The target is a DUF433 domain-containing protein from Alphaproteobacteria, with this sequence: MLLLKRIVATPGVLGGKPRVDGTRVGVSHILAALAAGDTADEIVEALPWLSHDDIKAALLYGAYSAERPPVQAAE

Its site spans helices and loops, pairing a cluster of acidic side chains with a largely nonpolar patch. The binder is a nanobody, which starts as: QVQLQESGGGLVQSGGSLRLSCAASRNISSINWMGWYRQAPGNQRELVASIPSSGSTKYVDSVKGRFTISRDIAENTVYLQMNSLNPEDTAVYYCKGIELENGILSSYWGKGTQVTVSS

Structure prediction before any mutation:
Amino acid sequence: MLLLKRIVATPGVLGGKPRVDGTRVGVSHILAALAAGDTADEIVEALPWLSHDDIKAALLYGAYSAERPPVQAAE
Amino acid sequence: QVQLQESGGGLVQSGGSLRLSCAASRNISSINWMGWYRQAPGNQRELVASIPSSGSTKYVDSVKGRFTISRDIAENTVYLQMNSLNPEDTAVYYCKGIELENGILSSYWGKGTQVTVSS
């Protein structure tokens, strides 16, 4: 749960989509890069202000979102 | 969209050298990360060497001391100097770039260039 605190959503930033706190790097963009075969090491080397914990946080956010949608979305 | 084109591959004897080039279609100073991969038949593609925009190069252990990645911003080109080649270095070598633009990560691959090291 501590890793998920690294992920924020702010109206007006990336359309309110989840992102790594303190950056404009979206969770969906990290997950898409990983799915395309980019490694966590490559991403952190390319974006040195990100940490491996930020990548793990994005992965955890995706896992949480896939398992249980918000209550109002589950109608 | 960035296009990457590799060149410099070929057949070389064991102990020889080759220099691979990866020419980019636009200014490589805006590309956050560039790297060389290789894929031998029946194997997964593996990262060989990388150079982020900071310039802190990294290498896989099997090529340390033999291969050098570098870049020439004026020519929009990244190089892989390969010395002391051995038959286990035989593979298709691919160039890859990673760029961040407005929160979007994009990666780009070249077509690959064959390197064959004879015994």

Every structure and every verdict on binding here comes from computation, not experiment. Residues are numbered sequentially along each chain, and all swaps are made in the nanobody's current lead, initially the starting design.

What happens with threonine in place of Leu105 and asparagine in place of Ser107? In CDR3, Leu105 rests against the target's Ala33 and Leu47, while Ser107 hydrogen-bonds to its Asp38. The variant ranks worse. It yields no reliable pose, so neither swap can be singled out.

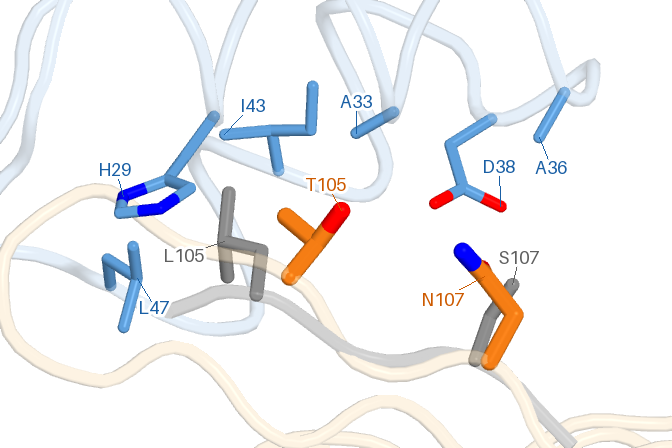
Thr105 and Asn107 overlaid on the earlier pose near target Ala33, Asp38 and Leu47, with old side chains gray, new ones orange and target residues blue. The close-ups each come from a single predicted structure, whose polar contacts are dashed; the description keeps to bonds found in a majority of the models.

How about tyrosine in place of Trp33 and histidine in place of Leu105? Trp33, in CDR1, lies against target Glu42, Glu45 and Ala46 and hydrogen-bonds to Glu45; Leu105 touches target Ala33 and Leu47. Predicted affinity is about unchanged, and the current lead stays. Tyr33 keeps the packing without the hydrogen bond, while His105 trades target Leu47 for a hydrogen bond to Asp38.

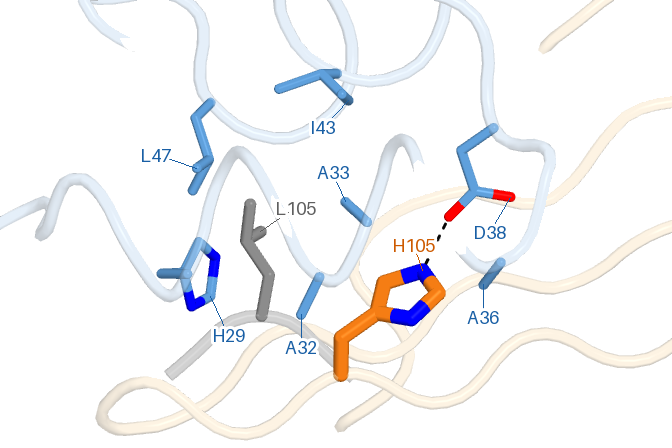
Histidine in place of Leu105, near target Ala33, Asp38 and Leu47.

What comes of histidine in place of Leu100 and tryptophan in place of Ser107? Leu100, in CDR3, meets the target's nonpolar Val25, Leu47 and Trp49, and Ser107 bonds to its Asp38. The calculation disfavors the pair. No dependable pose emerges; added polarity at the patch or bulk beside the aspartate could be responsible.

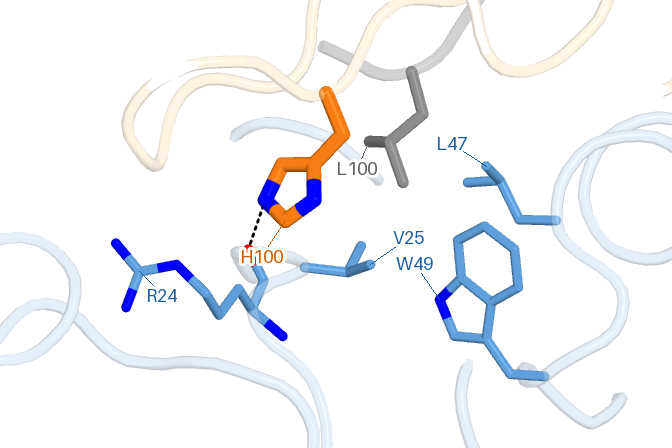
Histidine in place of Leu100, near target Val25, Leu47 and Trp49.

And glutamine in place of Leu105, alone? This replaces the side chain touching target Ala33 and Leu47, and it underperforms in silico. The new contacts are uncertain, but a polar amide probably suits those nonpolar neighbors less than leucine does.

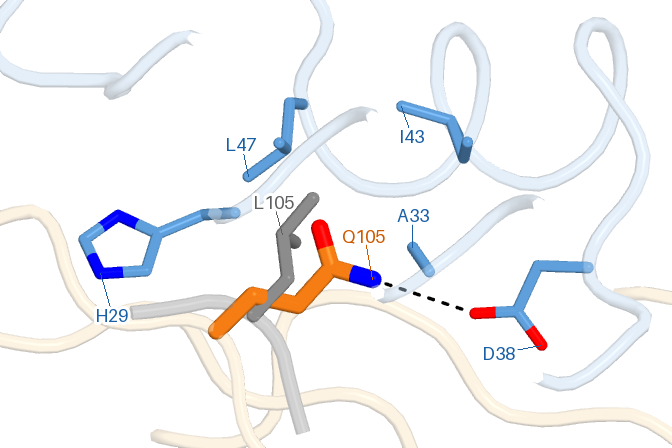
Glutamine in place of Leu105, near target Ala33 and Leu47.

What follows from tyrosine in place of Asn32 and histidine in place of Ile104? Asn32, in CDR1, touches target Ala46 and hydrogen-bonds to its backbone, while Ile104, in CDR3, leans on target His29. Predicted affinity decreases. With no trustworthy pose, the cause stays open.

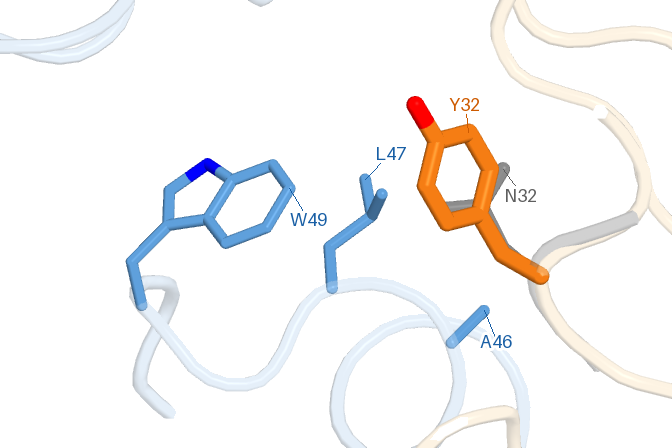
Tyrosine in place of Asn32, overlaid on the earlier pose near target Ala46, Leu47 and Trp49.

What does tyrosine in place of Trp33 do by itself? The tryptophan covers target Glu42, Glu45 and Ala46, with a hydrogen bond to Glu45. This variant ranks better and becomes the current lead. Tyr33 keeps those neighbors but loses the bond; elsewhere, binder Lys96 settles against target Glu42 and binder Leu100 leaves target Val25. The smaller ring may fit this helix more comfortably. The result also suggests that His105 cancelled the gain earlier.

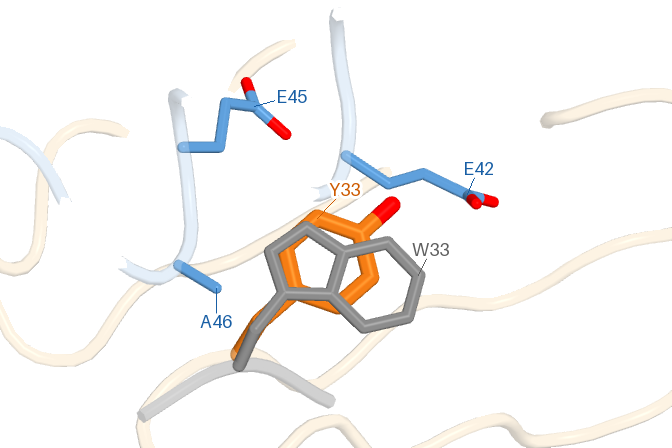
Tyrosine in place of Trp33, near target Glu42, Glu45 and Ala46.

How do leucine in place of Lys96 and tyrosine in place of Ile98 fare? In CDR3, Lys96 forms salt bridges with target Asp38 and Glu42, and Ile98 touches target Glu42 and Ala46. The pair is computed to be strongly unfavorable. It has no reliable pose. Leucine cannot form those bridges, a likely cost, though the larger tyrosine may also interfere.

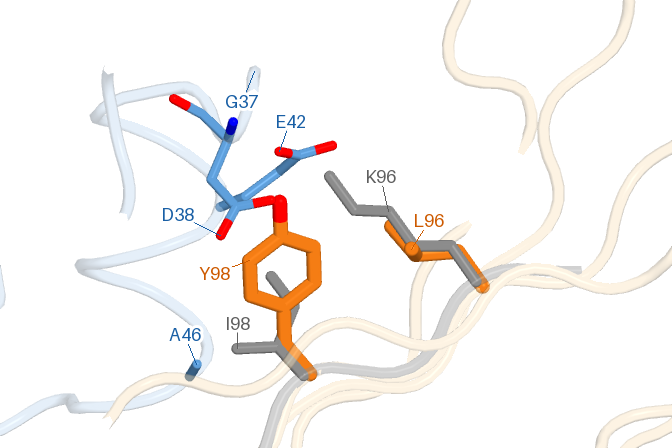
Leu96 and Tyr98 overlaid on the earlier pose near target Asp38, Glu42 and Ala46.

What about phenylalanine in place of Tyr33 and aspartate in place of Ser107? Tyr33 lies along target Glu42, Glu45 and Ala46, and Ser107 bonds to target Asp38. The variant ranks far worse. Its placement is uncertain, but Asp107 would plausibly repel that aspartate; losing the tyrosine hydroxyl may matter too.

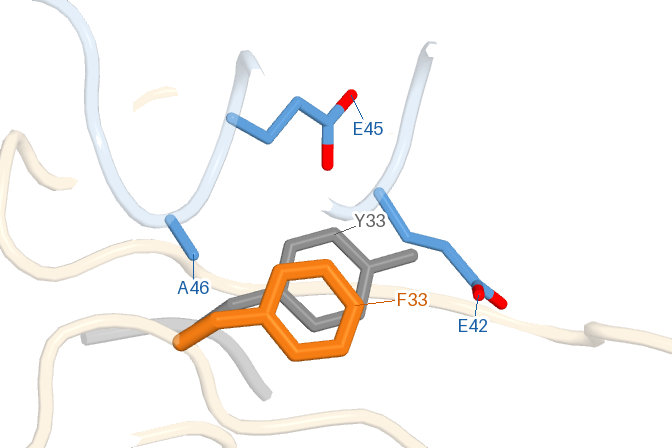
Phenylalanine in place of Tyr33, near target Glu42, Glu45 and Ala46.

What is the effect of valine in place of Met34 and phenylalanine in place of Leu100? Met34, in CDR1, makes no lasting target contact, while Leu100 touches target Leu47 and Trp49. Predicted affinity increases, and both swaps are carried forward. Phe100 keeps those contacts and reaches target Val25, while Val34 stays off the interface. The aromatic ring probably covers the patch more fully, although an indirect contribution from valine remains possible.

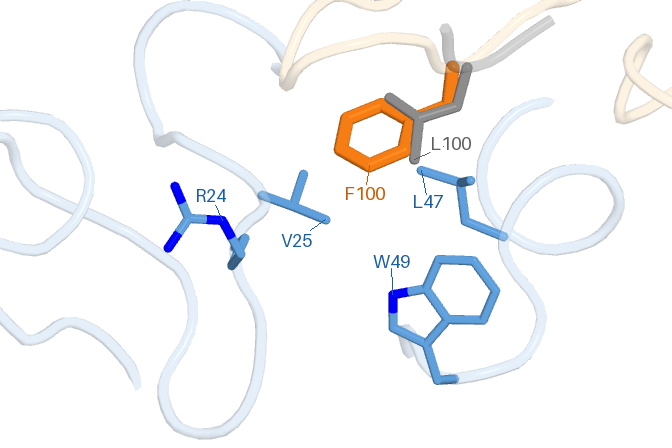
Phenylalanine in place of Leu100, near target Val25, Leu47 and Trp49.

Where do lysine in place of Ser53 and aspartate in place of Gly103 take the design? Ser53, in CDR2, has no regular target partner, and Gly103, in CDR3, hydrogen-bonds through its backbone to target His29. The variant outperforms the current lead in silico by a wide margin and replaces it. Asp103 gives up that bond but touches target Leu14 and Arg24, forming a salt bridge with the arginine, and binder Leu105 now meets target His29. The new charge pair is the likeliest reason, though Lys53, which lacks steady contacts, is not tested separately.

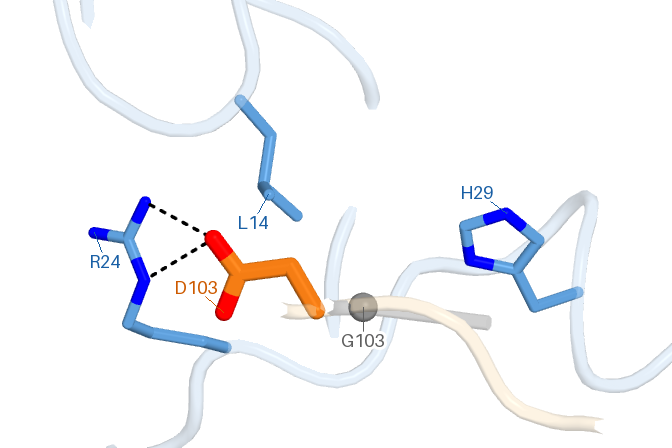
Aspartate in place of Gly103, near target Leu14, Arg24 and His29.

What happens with threonine in place of both Pro52 and Ser56? In CDR2, Pro52 rests on target Glu45, which Ser56 only grazes. The ranking hardly moves, and neither swap is kept. Thr52 preserves the contact, perhaps explaining the tolerance, while Thr56 has no steady partner.

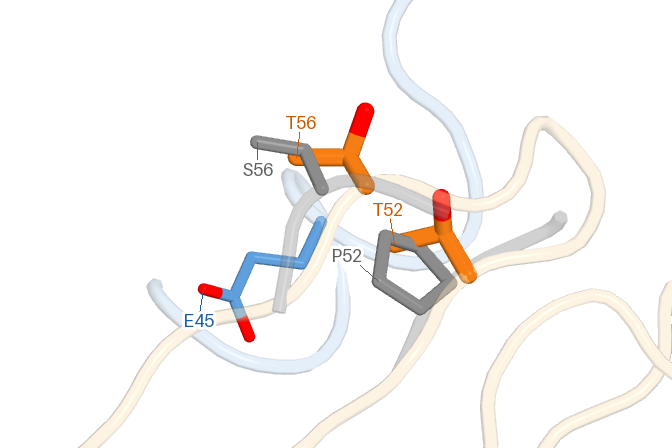
Threonines in place of Pro52 and Ser56, near target Glu45.

How about lysine in place of Ser50 and asparagine in place of Ile104? Ser50, in CDR2, hydrogen-bonds to target Glu45, and Ile104 now just brushes target His29. Predicted affinity decreases sharply. Yet Lys50 forms a salt bridge with that glutamate, and Asn104 still brushes the histidine. Binder Lys58 loses its packing against the glutamate, hinting at crowding, but the contacts do not explain so large a drop.

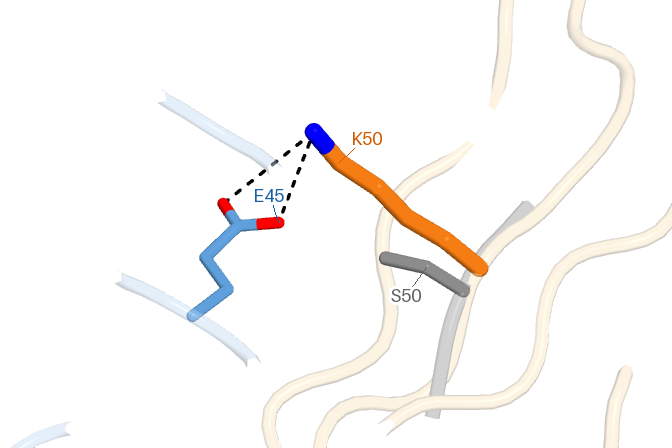
Lysine in place of Ser50, near target Glu45.

What does histidine in place of Tyr33 do? In the current lead, the tyrosine sits against target Glu45 and Ala46. The swap is heavily disfavored by the calculation. His33 keeps both contacts and adds a hydrogen bond to Glu45, while binder Pro52 loses touch with that residue. Since tryptophan also makes this bond and trails tyrosine, ring fit seems to matter more than hydrogen bonding.

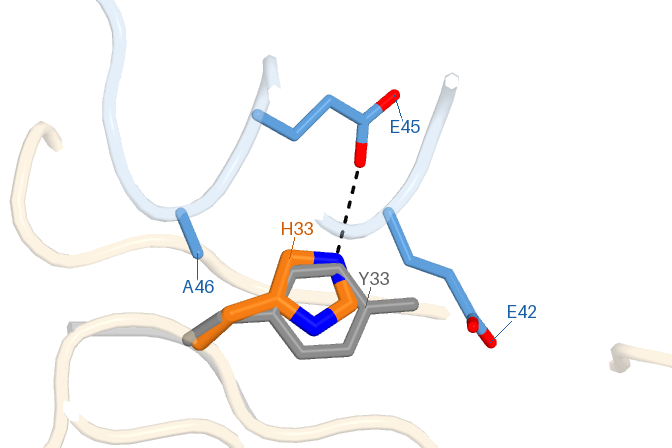
Histidine in place of Tyr33, near target Glu42, Glu45 and Ala46.

And threonine in place of Pro52 with isoleucine in place of Thr57? Pro52 touches target Glu45, whereas Thr57, also in CDR2, has no persistent contact. The variant ranks about level with the current lead, which stays. Thr52 again takes over the proline's contact and Ile57 remains unengaged, consistent with a largely unchanged interface.

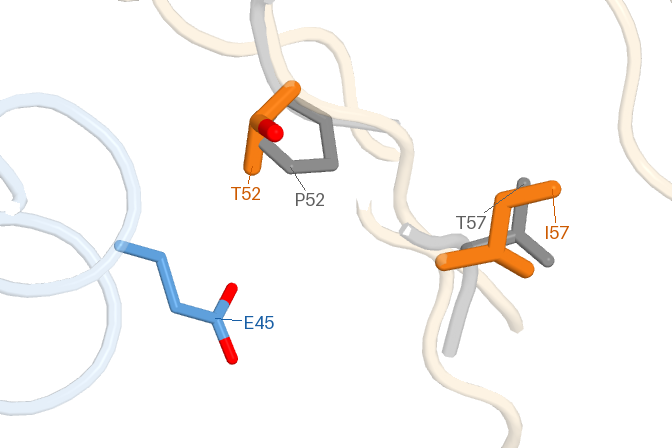
Threonine in place of Pro52 and isoleucine in place of Thr57, with target Glu45.

What comes of tryptophan in place of Tyr33 and aspartate in place of Ser107? Tyr33 contacts target Glu45 and Ala46, and Ser107 bonds to target Asp38. The pair underperforms badly in silico. No dependable pose is found. Tryptophan has already ranked below tyrosine, and both variants carrying Asp107 fall steeply, which fits charge repulsion without proving it.

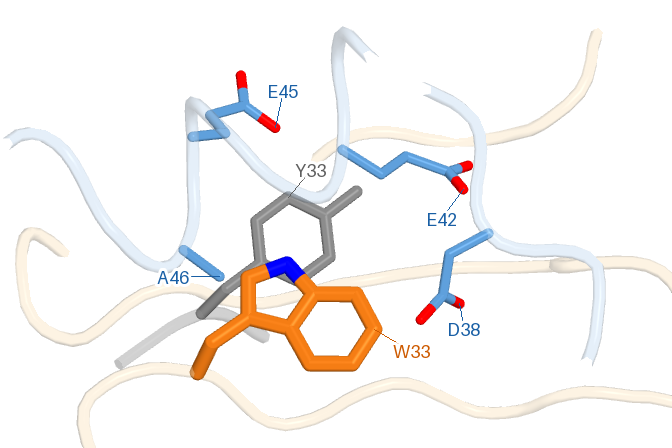
Tryptophan in place of Tyr33, near target Glu42, Glu45 and Ala46.

How do leucine in place of Lys96 and arginine in place of Leu105 fare? Lys96 bridges target Asp38 and Glu42, while Leu105 lies against target His29. The combination is computed to be highly unfavorable. Its contacts cannot be read reliably. Lost salt bridges are a plausible cause, but so is a charged side chain where glutamine already falls short.

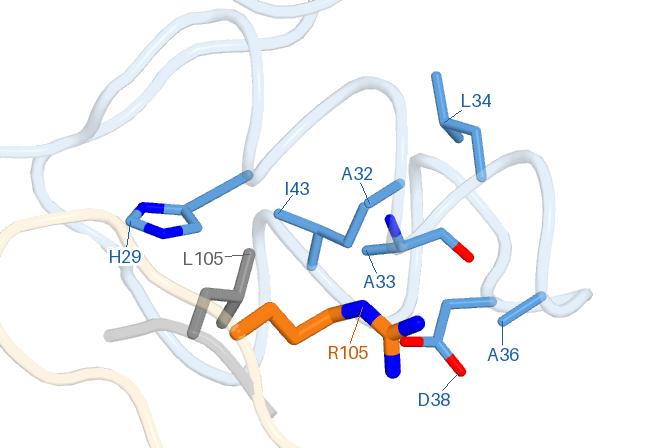
Arginine in place of Leu105, overlaid on the earlier pose near target His29, Ala33 and Asp38.

Which design ranks best overall? It carries tyrosine in place of Trp33, valine in place of Met34, lysine in place of Ser53, phenylalanine in place of Leu100 and aspartate in place of Gly103. It ranks far better than the start, with a confidently predicted interface, and reads: QVQLQESGGGLVQSGGSLRLSCAASRNISSINYVGWYRQAPGNQRELVASIPKSGSTKYVDSVKGRFTISRDIAENTVYLQMNSLNPEDTAVYYCKGIEFENDILSSYWGKGTQVTVSS

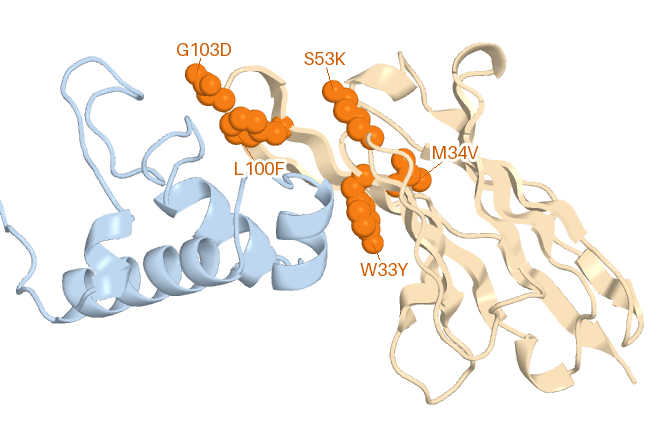
The final complex, with the target pale blue, the binder pale orange and side chains that differ from the start as orange spheres.

What does this target want from a binder? At its acidic cluster, the predictions favor a positive charge and neutral hydrogen-bond donors: binder Lys96 pairs with target Asp38 and Glu42, while binder Ser107, framework Tyr37 and Ser50 bond to target Asp38, Glu42 and Glu45, respectively. Against the helix bearing target Ala46, they favor tyrosine at binder position 33, alongside Asn32 and Ile98. In CDR3, the preferred design has an aromatic ring at 100 for the nonpolar patch, an acid at 103 for target Arg24, and leucine at 105. Binder position 52 tolerates threonine.

Single swaps argue against histidine or tryptophan at binder position 33 and glutamine at 105. Paired swaps, less conclusively, warn against removing Lys96, placing lysine at 50, or putting an acid or a bulky ring at 107. An extra hydrogen bond or salt bridge does not guarantee higher predicted affinity.